Q: The target is a P-II family nitrogen regulatory protein from Eubacteriales, with this sequence: MEKVNNIKALYIIVNAGFADEIVEMARKAGATGATIINARGTGAVHKAIFGITIDAEKEMILSLVDEDTADRIITIVKEKAGVKSPANGICFIMPVDKMIAVNKFVPPAEKQE

The starting design is a 75-residue minibinder: SPPPILLFRLNLKDASGETNRIDVVRLSPDAPTSVRLIFRDKDGNEMENLELDERAGRKFLEVAARYHGVDPALQ

Backbone model:
């Protein structure tokens, strides 16, 4: 249970085309796996010019990491891929309340495409 | 068309430590894993809004079930 209490769910949202770079940075910081999910950014934050909504293609990166790794990744994204960069990256972190063991594994899930 | 349905809500923190949430909303009963994720700040203001098609939504819901213990019956 000790490791589970320190495991965080990390959600990183970037403009499409930047997710592979972010995953590589995350792996170097200590992440052992990540899932990339394609999305379309829409709604009020994507307010249109002349009343036409302009959607943006996004990639959402999901990873389970320990707290120290999460802190390193958050720092890297803020410095190199943040809201003032072409990646326009934002990060969210969430505690993991419980672990669902589907197979006999200990490490976080790896990217599967 | 039918109104969107809130499936569940996840509470999280942004990189600055402020409390945020994700509202997970089903867009259509005809595409049950096509969902919208609305990221909101502590005051409920929309920070980001992601639309996931059926394939992306199914993958997200599976990951959310594993990460957060959400009931698989939401699938």
């Amino acid at each position: 249970m000790e490791k589970v209490n320190n495991i965080k769910a990390l959600y990183i949202i970037v403009n499409a085309g930047f997710a592979d770079e972010i995953v590589e940075m995350a792996r170097k910081a200590g992440a052992t796996g990540a899932t990339i999910i394609n999305a379309r950014g829409t709604g009020a934050v994507h307010k249109a010019i002349f009343g036409i909504t302009i959607d943006a293609e996004k990639e959402m990166i999901l990873s389970l990491v320990d707290e120290d790794t999460a802190d390193r990744i958050i720092t890297i994204v803020k410095e190199k891929a943040g809201v003032k960069s072409p990646a326009n990256g934002i990060c969210f972190i969430m505690p993991v309340d419980k672990m669902i063991a589907v197979n006999k594994f200990v490490p976080p899930a790896e990217k599967q495409e | 068309s039918p109104p969107p349905i809130l499936l569940f809500r996840l509470n999280l923190k942004d990189a600055s430590g402020e409390t945020n949430r994700i509202d997970v909303v089903r867009l259509s009963p005809d595409a049950p894993t096509s969902v919208r994720l609305i990221f909101r700040d502590k005051d409920g203001n929309e920070m980001e809004n992601l639309e996931l098609d059926e394939r992306a939504g199914r993958k997200f819901l599976e990951v959310a079930a594993r990460y957060h213990g959400v009931d698989p019956a939401l699938q």

Where does the binder sit?

A: It covers a largely hydrophobic face of the target's strands, including Y11, I13, I37, M60, L62, F92 and M94. Its first and fourth strands form backbone hydrogen bonds with the target, and its helix lies over the target's T35, I37 and L62. All structures and outcomes here are computed predictions, not measurements.

Q: What happens in the first round, with E to I at binder position 51?

A: E51, on the fourth strand, forms a backbone hydrogen bond and a salt bridge with the target's R40. Predicted affinity is about the same, so the change is not kept. Isoleucine retains only the backbone bond, suggesting that the salt bridge is dispensable.

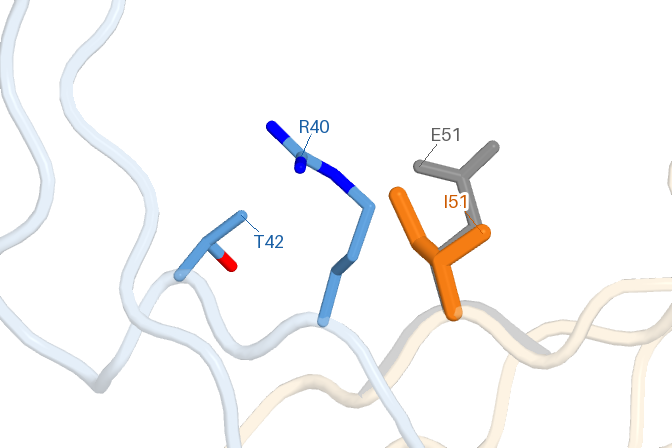
E to I at position 51 near target R40 and T42, with the old side chain gray, the new one orange and target residues blue. In every panel, a dashed line is a polar contact in that particular model; the text follows the consensus of the predictions, so the two can differ.

Q: What about E to S at position 46 with E to Y at position 51?

A: E46, in a loop, hydrogen-bonds to the backbone of the target's A44, while E51 pairs with its R40. The predicted effect is neutral, and the starting design stays. S46 has no steady contact, while Y51 keeps the backbone bond and rests against R40. Again, that charge pair seems optional.

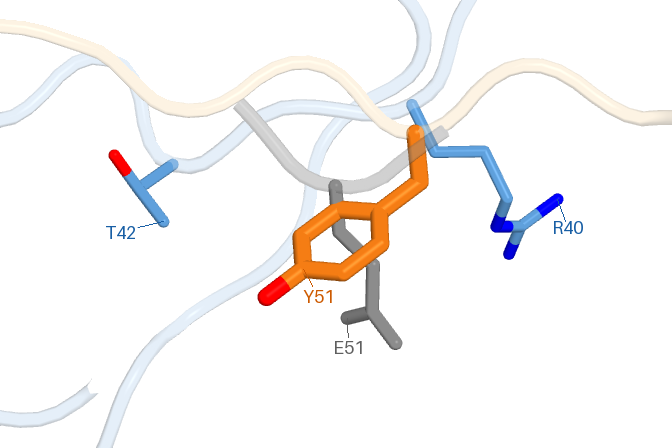
E to Y at position 51, with target R40 and T42.

Q: And I to A at position 22 with N to Y at position 49?

A: I22 touches the target's Y11. N49 contacts the target's T42 and G43, sharing a backbone hydrogen bond with T42. This variant is predicted to bind more weakly. A22 no longer reaches Y11, and Y49 touches T42 without the bond. Either loss could be responsible.

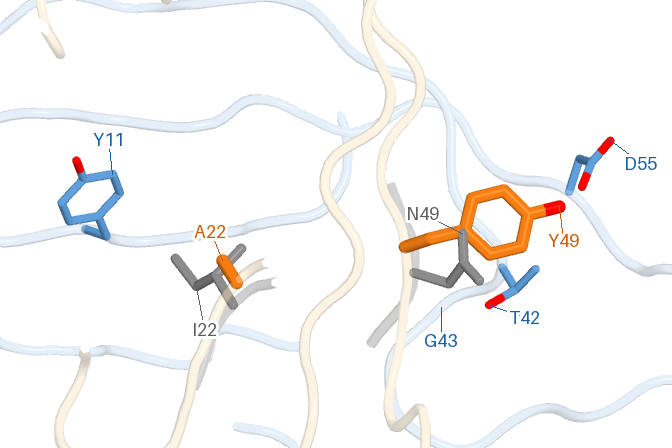
N to Y at position 49 and I to A at position 22, with target Y11, T42, G43 and D55.

Q: How about D to S at position 14 with A to E at position 15?

A: D14 lies against the target's F92, and A15 bonds to its C91, backbone to backbone. Predicted affinity hardly moves, so neither change is kept. Those contacts go, but S14 grazes the target's I93 and E15 meets its I74, perhaps compensating.

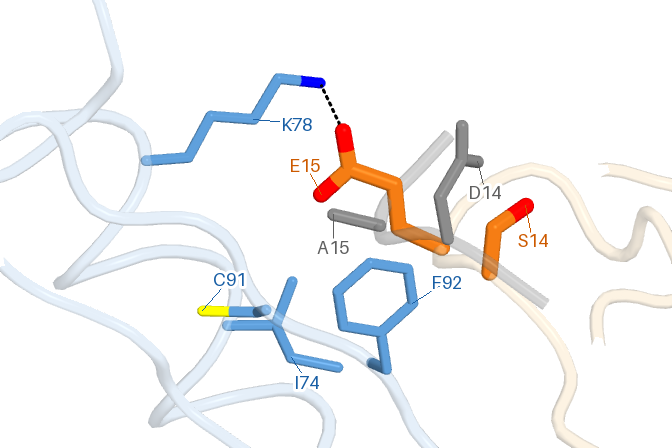
A to E at position 15 and D to S at position 14, with target I74, K78, C91 and F92.

Q: What does N to H at position 20 do?

A: N20, on the second strand, rests on the target's F92. The predicted effect is neutral, and asparagine stays. Histidine makes the same contact, apparently serving as a comparable polar side chain.

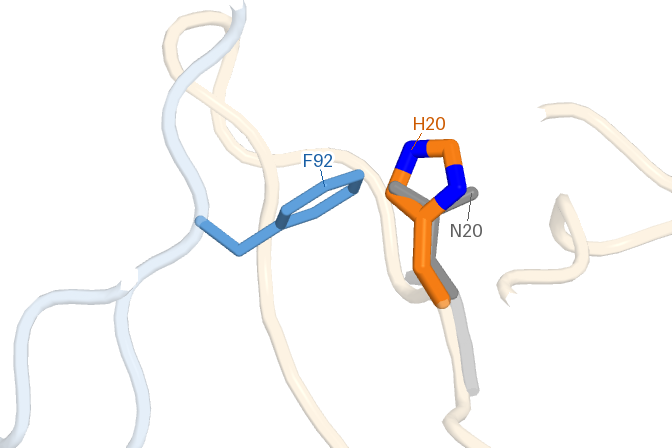
N to H at position 20, beside target F92.

Q: And K to P at position 59?

A: K59, in the helix, lies across the target's T35 and I37. Predicted affinity decreases sharply, and the binder cannot be placed reliably. Proline lacks the backbone hydrogen a helix needs, so it probably distorts this one.

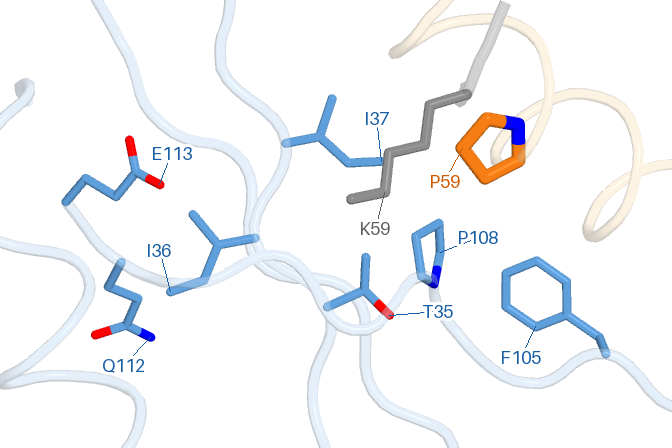
K to P at position 59, with target T35, I36, I37, F105, P108, Q112 and E113.

Q: What comes of I to L at position 22?

A: I22 reaches from the second strand to the target's Y11. The variant is predicted to bind more tightly and becomes the best design so far. L22 only brushes Y11, but the binder's F39 and F60 now both meet it, and F60 also reaches the target's L62. Leucine's different branching may let these rings settle onto the hydrophobic face.

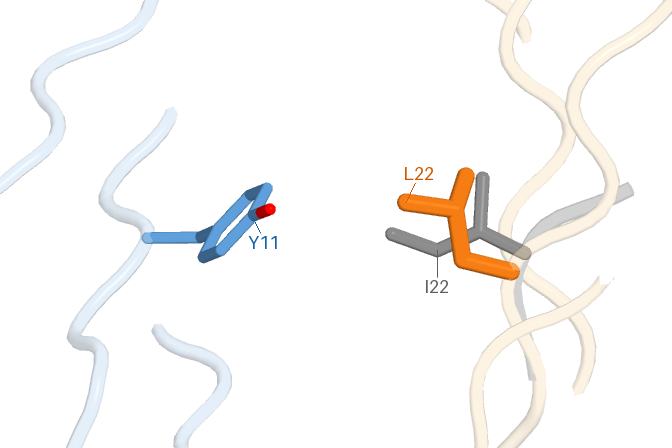
I to L at position 22, beside target Y11.

Q: With L22 carried forward, what about F to Y at position 39?

A: F39, on the third strand, sits among the target's Y11, I13 and F92. The predicted effect is strongly negative. Y39 keeps F92 but trades the others for the target's I90, and the binder's L50 loses the target's M60. The added hydroxyl is probably hard to bury here.

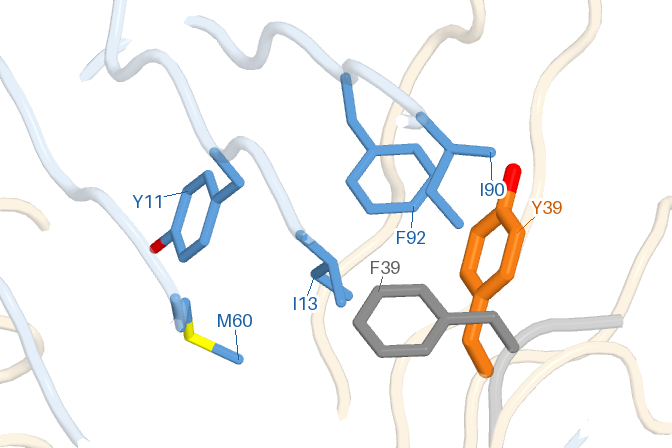
F to Y at position 39, with target Y11, I13, M60, I90 and F92.

Q: And V to A at position 63?

A: V63, in the helix, fits against the target's T35 and L62. Predicted affinity decreases. Alanine only skims L62, and the binder's L50 again loses the target's M60. The smaller side chain likely leaves a gap.

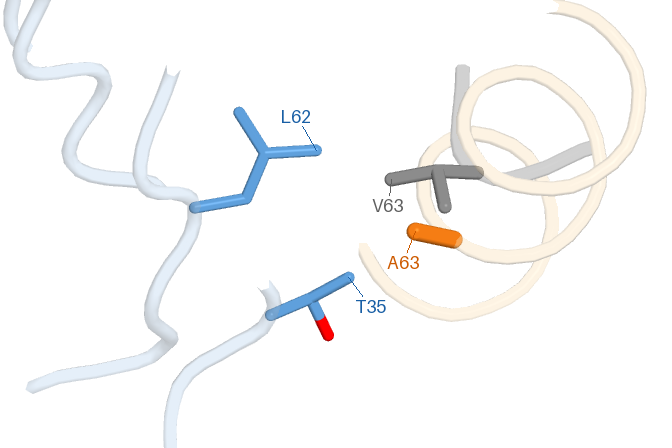
V to A at position 63, with target T35 and L62.

Q: How does A to I at position 65 fare?

A: A65, also in the helix, has no steady target contact. Predicted binding is essentially unchanged, so alanine stays. Isoleucine reaches F105 in a target loop, but that contact appears to add little.

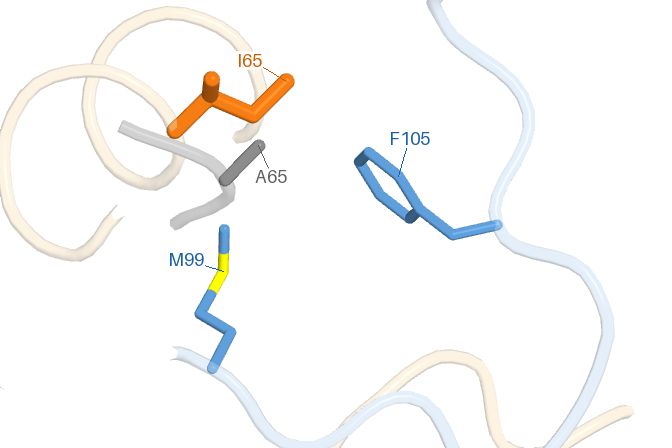
A to I at position 65, with target M99 and F105.

Q: What about L to S at position 10 with D to E at position 71?

A: L10, on the first strand, touches the target's M94, while D71, in a loop, has no steady partner. The predicted effect is positive, making this the best design so far. S10 contacts the target's M94 and M99, and E71 grazes its A101. The binder's I5 and L6 now engage the target's loop at V102 and N103, although the binder's R36 and Y67 give up some contacts. A smaller residue at position 10 may let that loop approach, but neither change is tested alone.

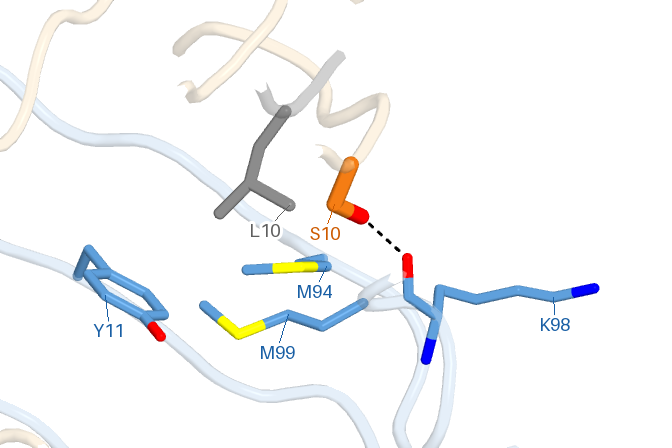
L to S at position 10, with target Y11, M94, K98 and M99.

Q: Building on S10, L22 and E71, what does L to S at position 6 do?

A: L6 lies against the target's V102, and its backbone hydrogen-bonds to the target's N103. Predicted affinity decreases. Serine holds neither contact, and the binder's I5, L7 and F8 also lose contacts with that loop. Leucine probably helps hold the first strand alongside it.

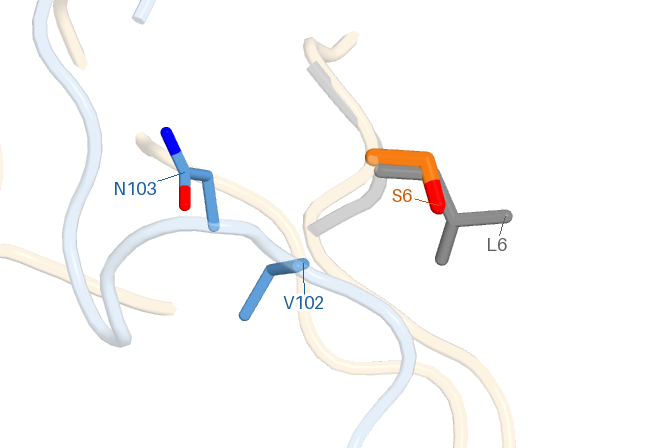
L to S at position 6, with target V102 and N103.

Q: And S to A at position 16 with N to M at position 20?

A: S16, in a loop, brushes the target's K78, and N20 rests on its F92. This design is predicted to bind more weakly. A16 has no steady contact, M20 keeps F92, and the binder's I5 and L6 release the target's loop. This round cannot separate the two changes.

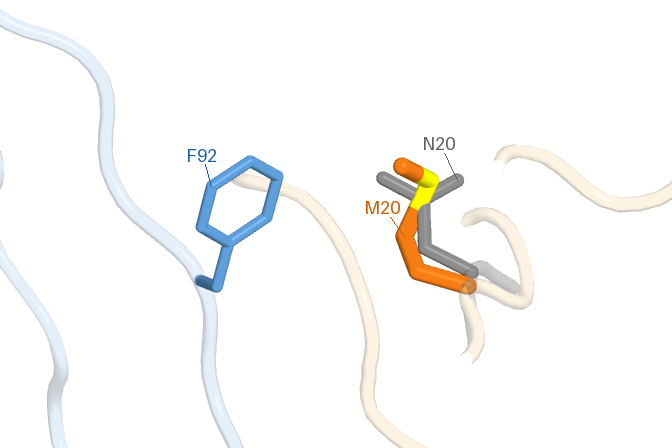
N to M at position 20, beside target F92.

Q: What happens with T to F at position 33?

A: T33 sits in a loop with no steady target contact. The predicted effect is negative. Phenylalanine reaches the target's P107, and the binder's R36 and Y67 regain contacts, but its I5 and L6 lose theirs. The ring may draw the target's loop away from the first strand.

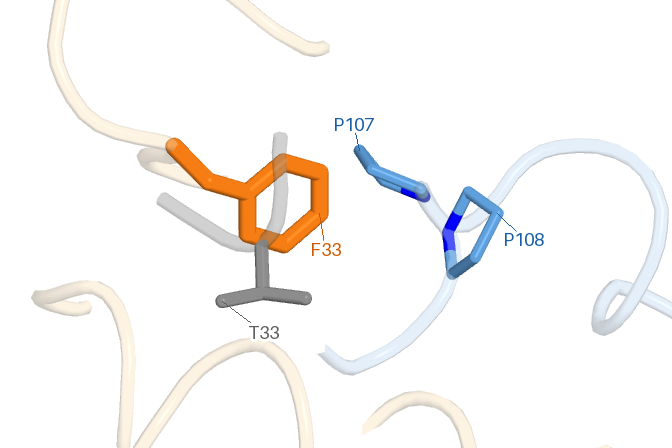
T to F at position 33, with target P107 and P108.

Q: What about N to M at position 20 alone?

A: N20's partner is still the target's F92. Predicted affinity decreases, so this change could explain the earlier paired result. M20 keeps that contact, but the binder's S10, D14 and F39 lose the target's M99, F92 and Y11, respectively. Since histidine is tolerated, the position may prefer a polar side chain to a long hydrophobic one.

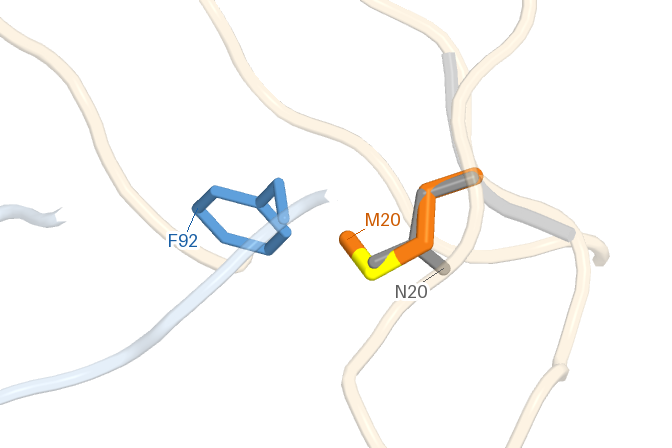
N to M at position 20, with target F92.

Q: And M to Q at position 47 with L to M at position 52?

A: On the fourth strand, M47 lightly touches the target's I90 and F92, and L52 sits against its I37 and A39. The variant is predicted to bind much more weakly. The binder shifts: Q47 meets the target's I49, M52 adds the target's M60, and the binder's I5 and L6 lose their hold. New contacts apparently cannot make up for the altered fit, and either change could be the cause.

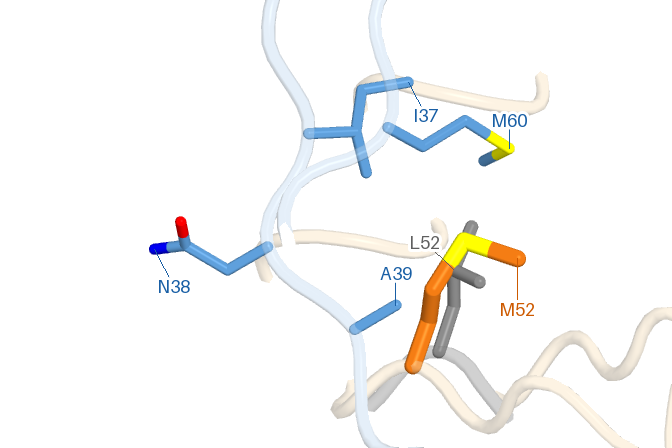
L to M at position 52, with target I37, N38, A39 and M60.

Q: How about L to S at position 37 with E to P at position 71?

A: The binder's L37, on the third strand, contacts the target's M60, and E71 grazes the target's A101. The predicted effect is strongly negative, and no reliable bound arrangement emerges. Serine may remove central hydrophobic packing, or proline may constrain the binder's loop; there are no contacts to settle it.

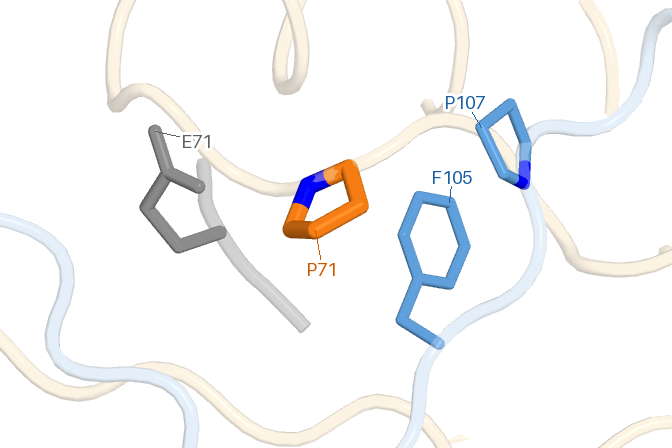
E to P at position 71, overlaid on the earlier design's pose, with target F105 and P107.

Q: What comes of Y to N at position 67 with A to F at position 73?

A: Y67, in the helix, spans the target's L62, S63 and L64 and hydrogen-bonds to L62's backbone. A73, in a loop, touches the target's V102 and N103. Predicted affinity decreases. N67 keeps only L64, F73 has no steady contact, and the binder's I5 and L6 disengage. Asparagine may be too short, phenylalanine too bulky, or both.

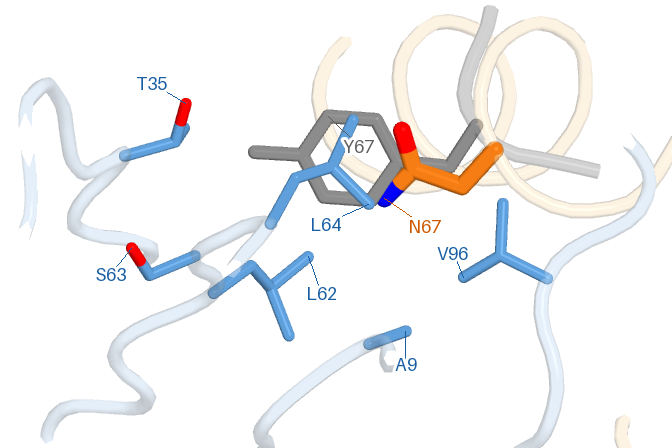
Y to N at position 67, with target A9, T35, L62, S63, L64 and V96.

Q: And K to R at position 59 with L to V at position 74?

A: K59 lies over the target's T35 and I37 and hydrogen-bonds to the backbone of its I36. L74, in a loop, skims the target's A101 to N103. The predicted effect is negative. R59 keeps the packing without the bond, V74 makes no steady contact, and the binder's V70 loses the target's M99. Lysine's shape may matter beyond its charge, though valine could equally be responsible.

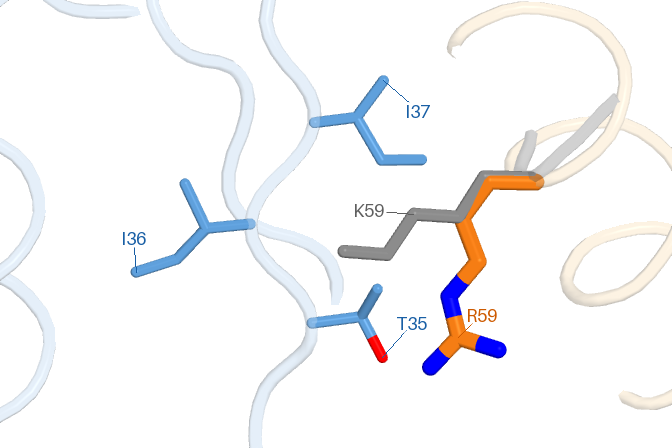
K to R at position 59, with target T35, I36 and I37.

Q: Which design is best overall?

A: It combines L to S at position 10, I to L at position 22 and D to E at position 71. It is predicted to bind much more tightly than the start, with a confidently modelled interface.

Its sequence is: SPPPILLFRSNLKDASGETNRLDVVRLSPDAPTSVRLIFRDKDGNEMENLELDERAGRKFLEVAARYHGVEPALQ

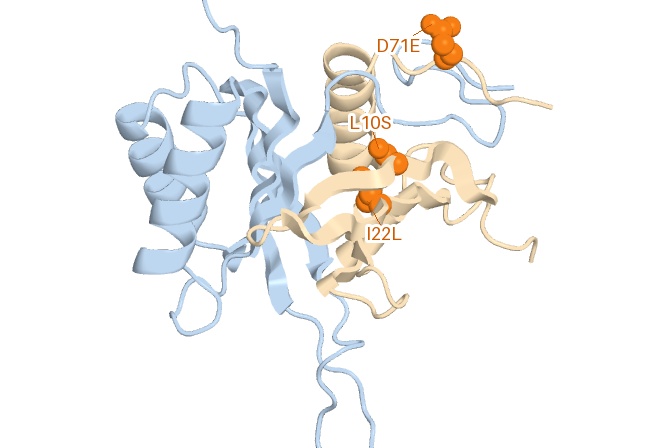
The whole final complex, with the target pale blue, the binder pale orange and side chains that differ from the start as orange spheres.

Q: What does this target want from a binder?

A: The predictions favor close hydrophobic packing over the target's strands, supplied by the binder's L12, L37, F39, L50, L52, F60 and V63. Single changes support leucine at position 22, phenylalanine over tyrosine at 39, and valine over alanine at 63. In the helix, K59 and Y67 add packing and hydrogen bonds, though the evidence for those exact side chains comes from paired changes.

They also favor backbone pairing along the binder's first and fourth strands. Position 51 accepts varied side chains with that pairing intact, while position 20 suits asparagine or histidine. The first strand does well holding the target's loop from M99 to N103, a grip that is supported by L6 and tightens in the models when S10 and E71 arrive together.

The predictions argue against proline within the helix, a hydroxyl at position 39, methionine at 20, serine at 6, and peripheral bulk such as F33 that gains a contact while giving up that loop.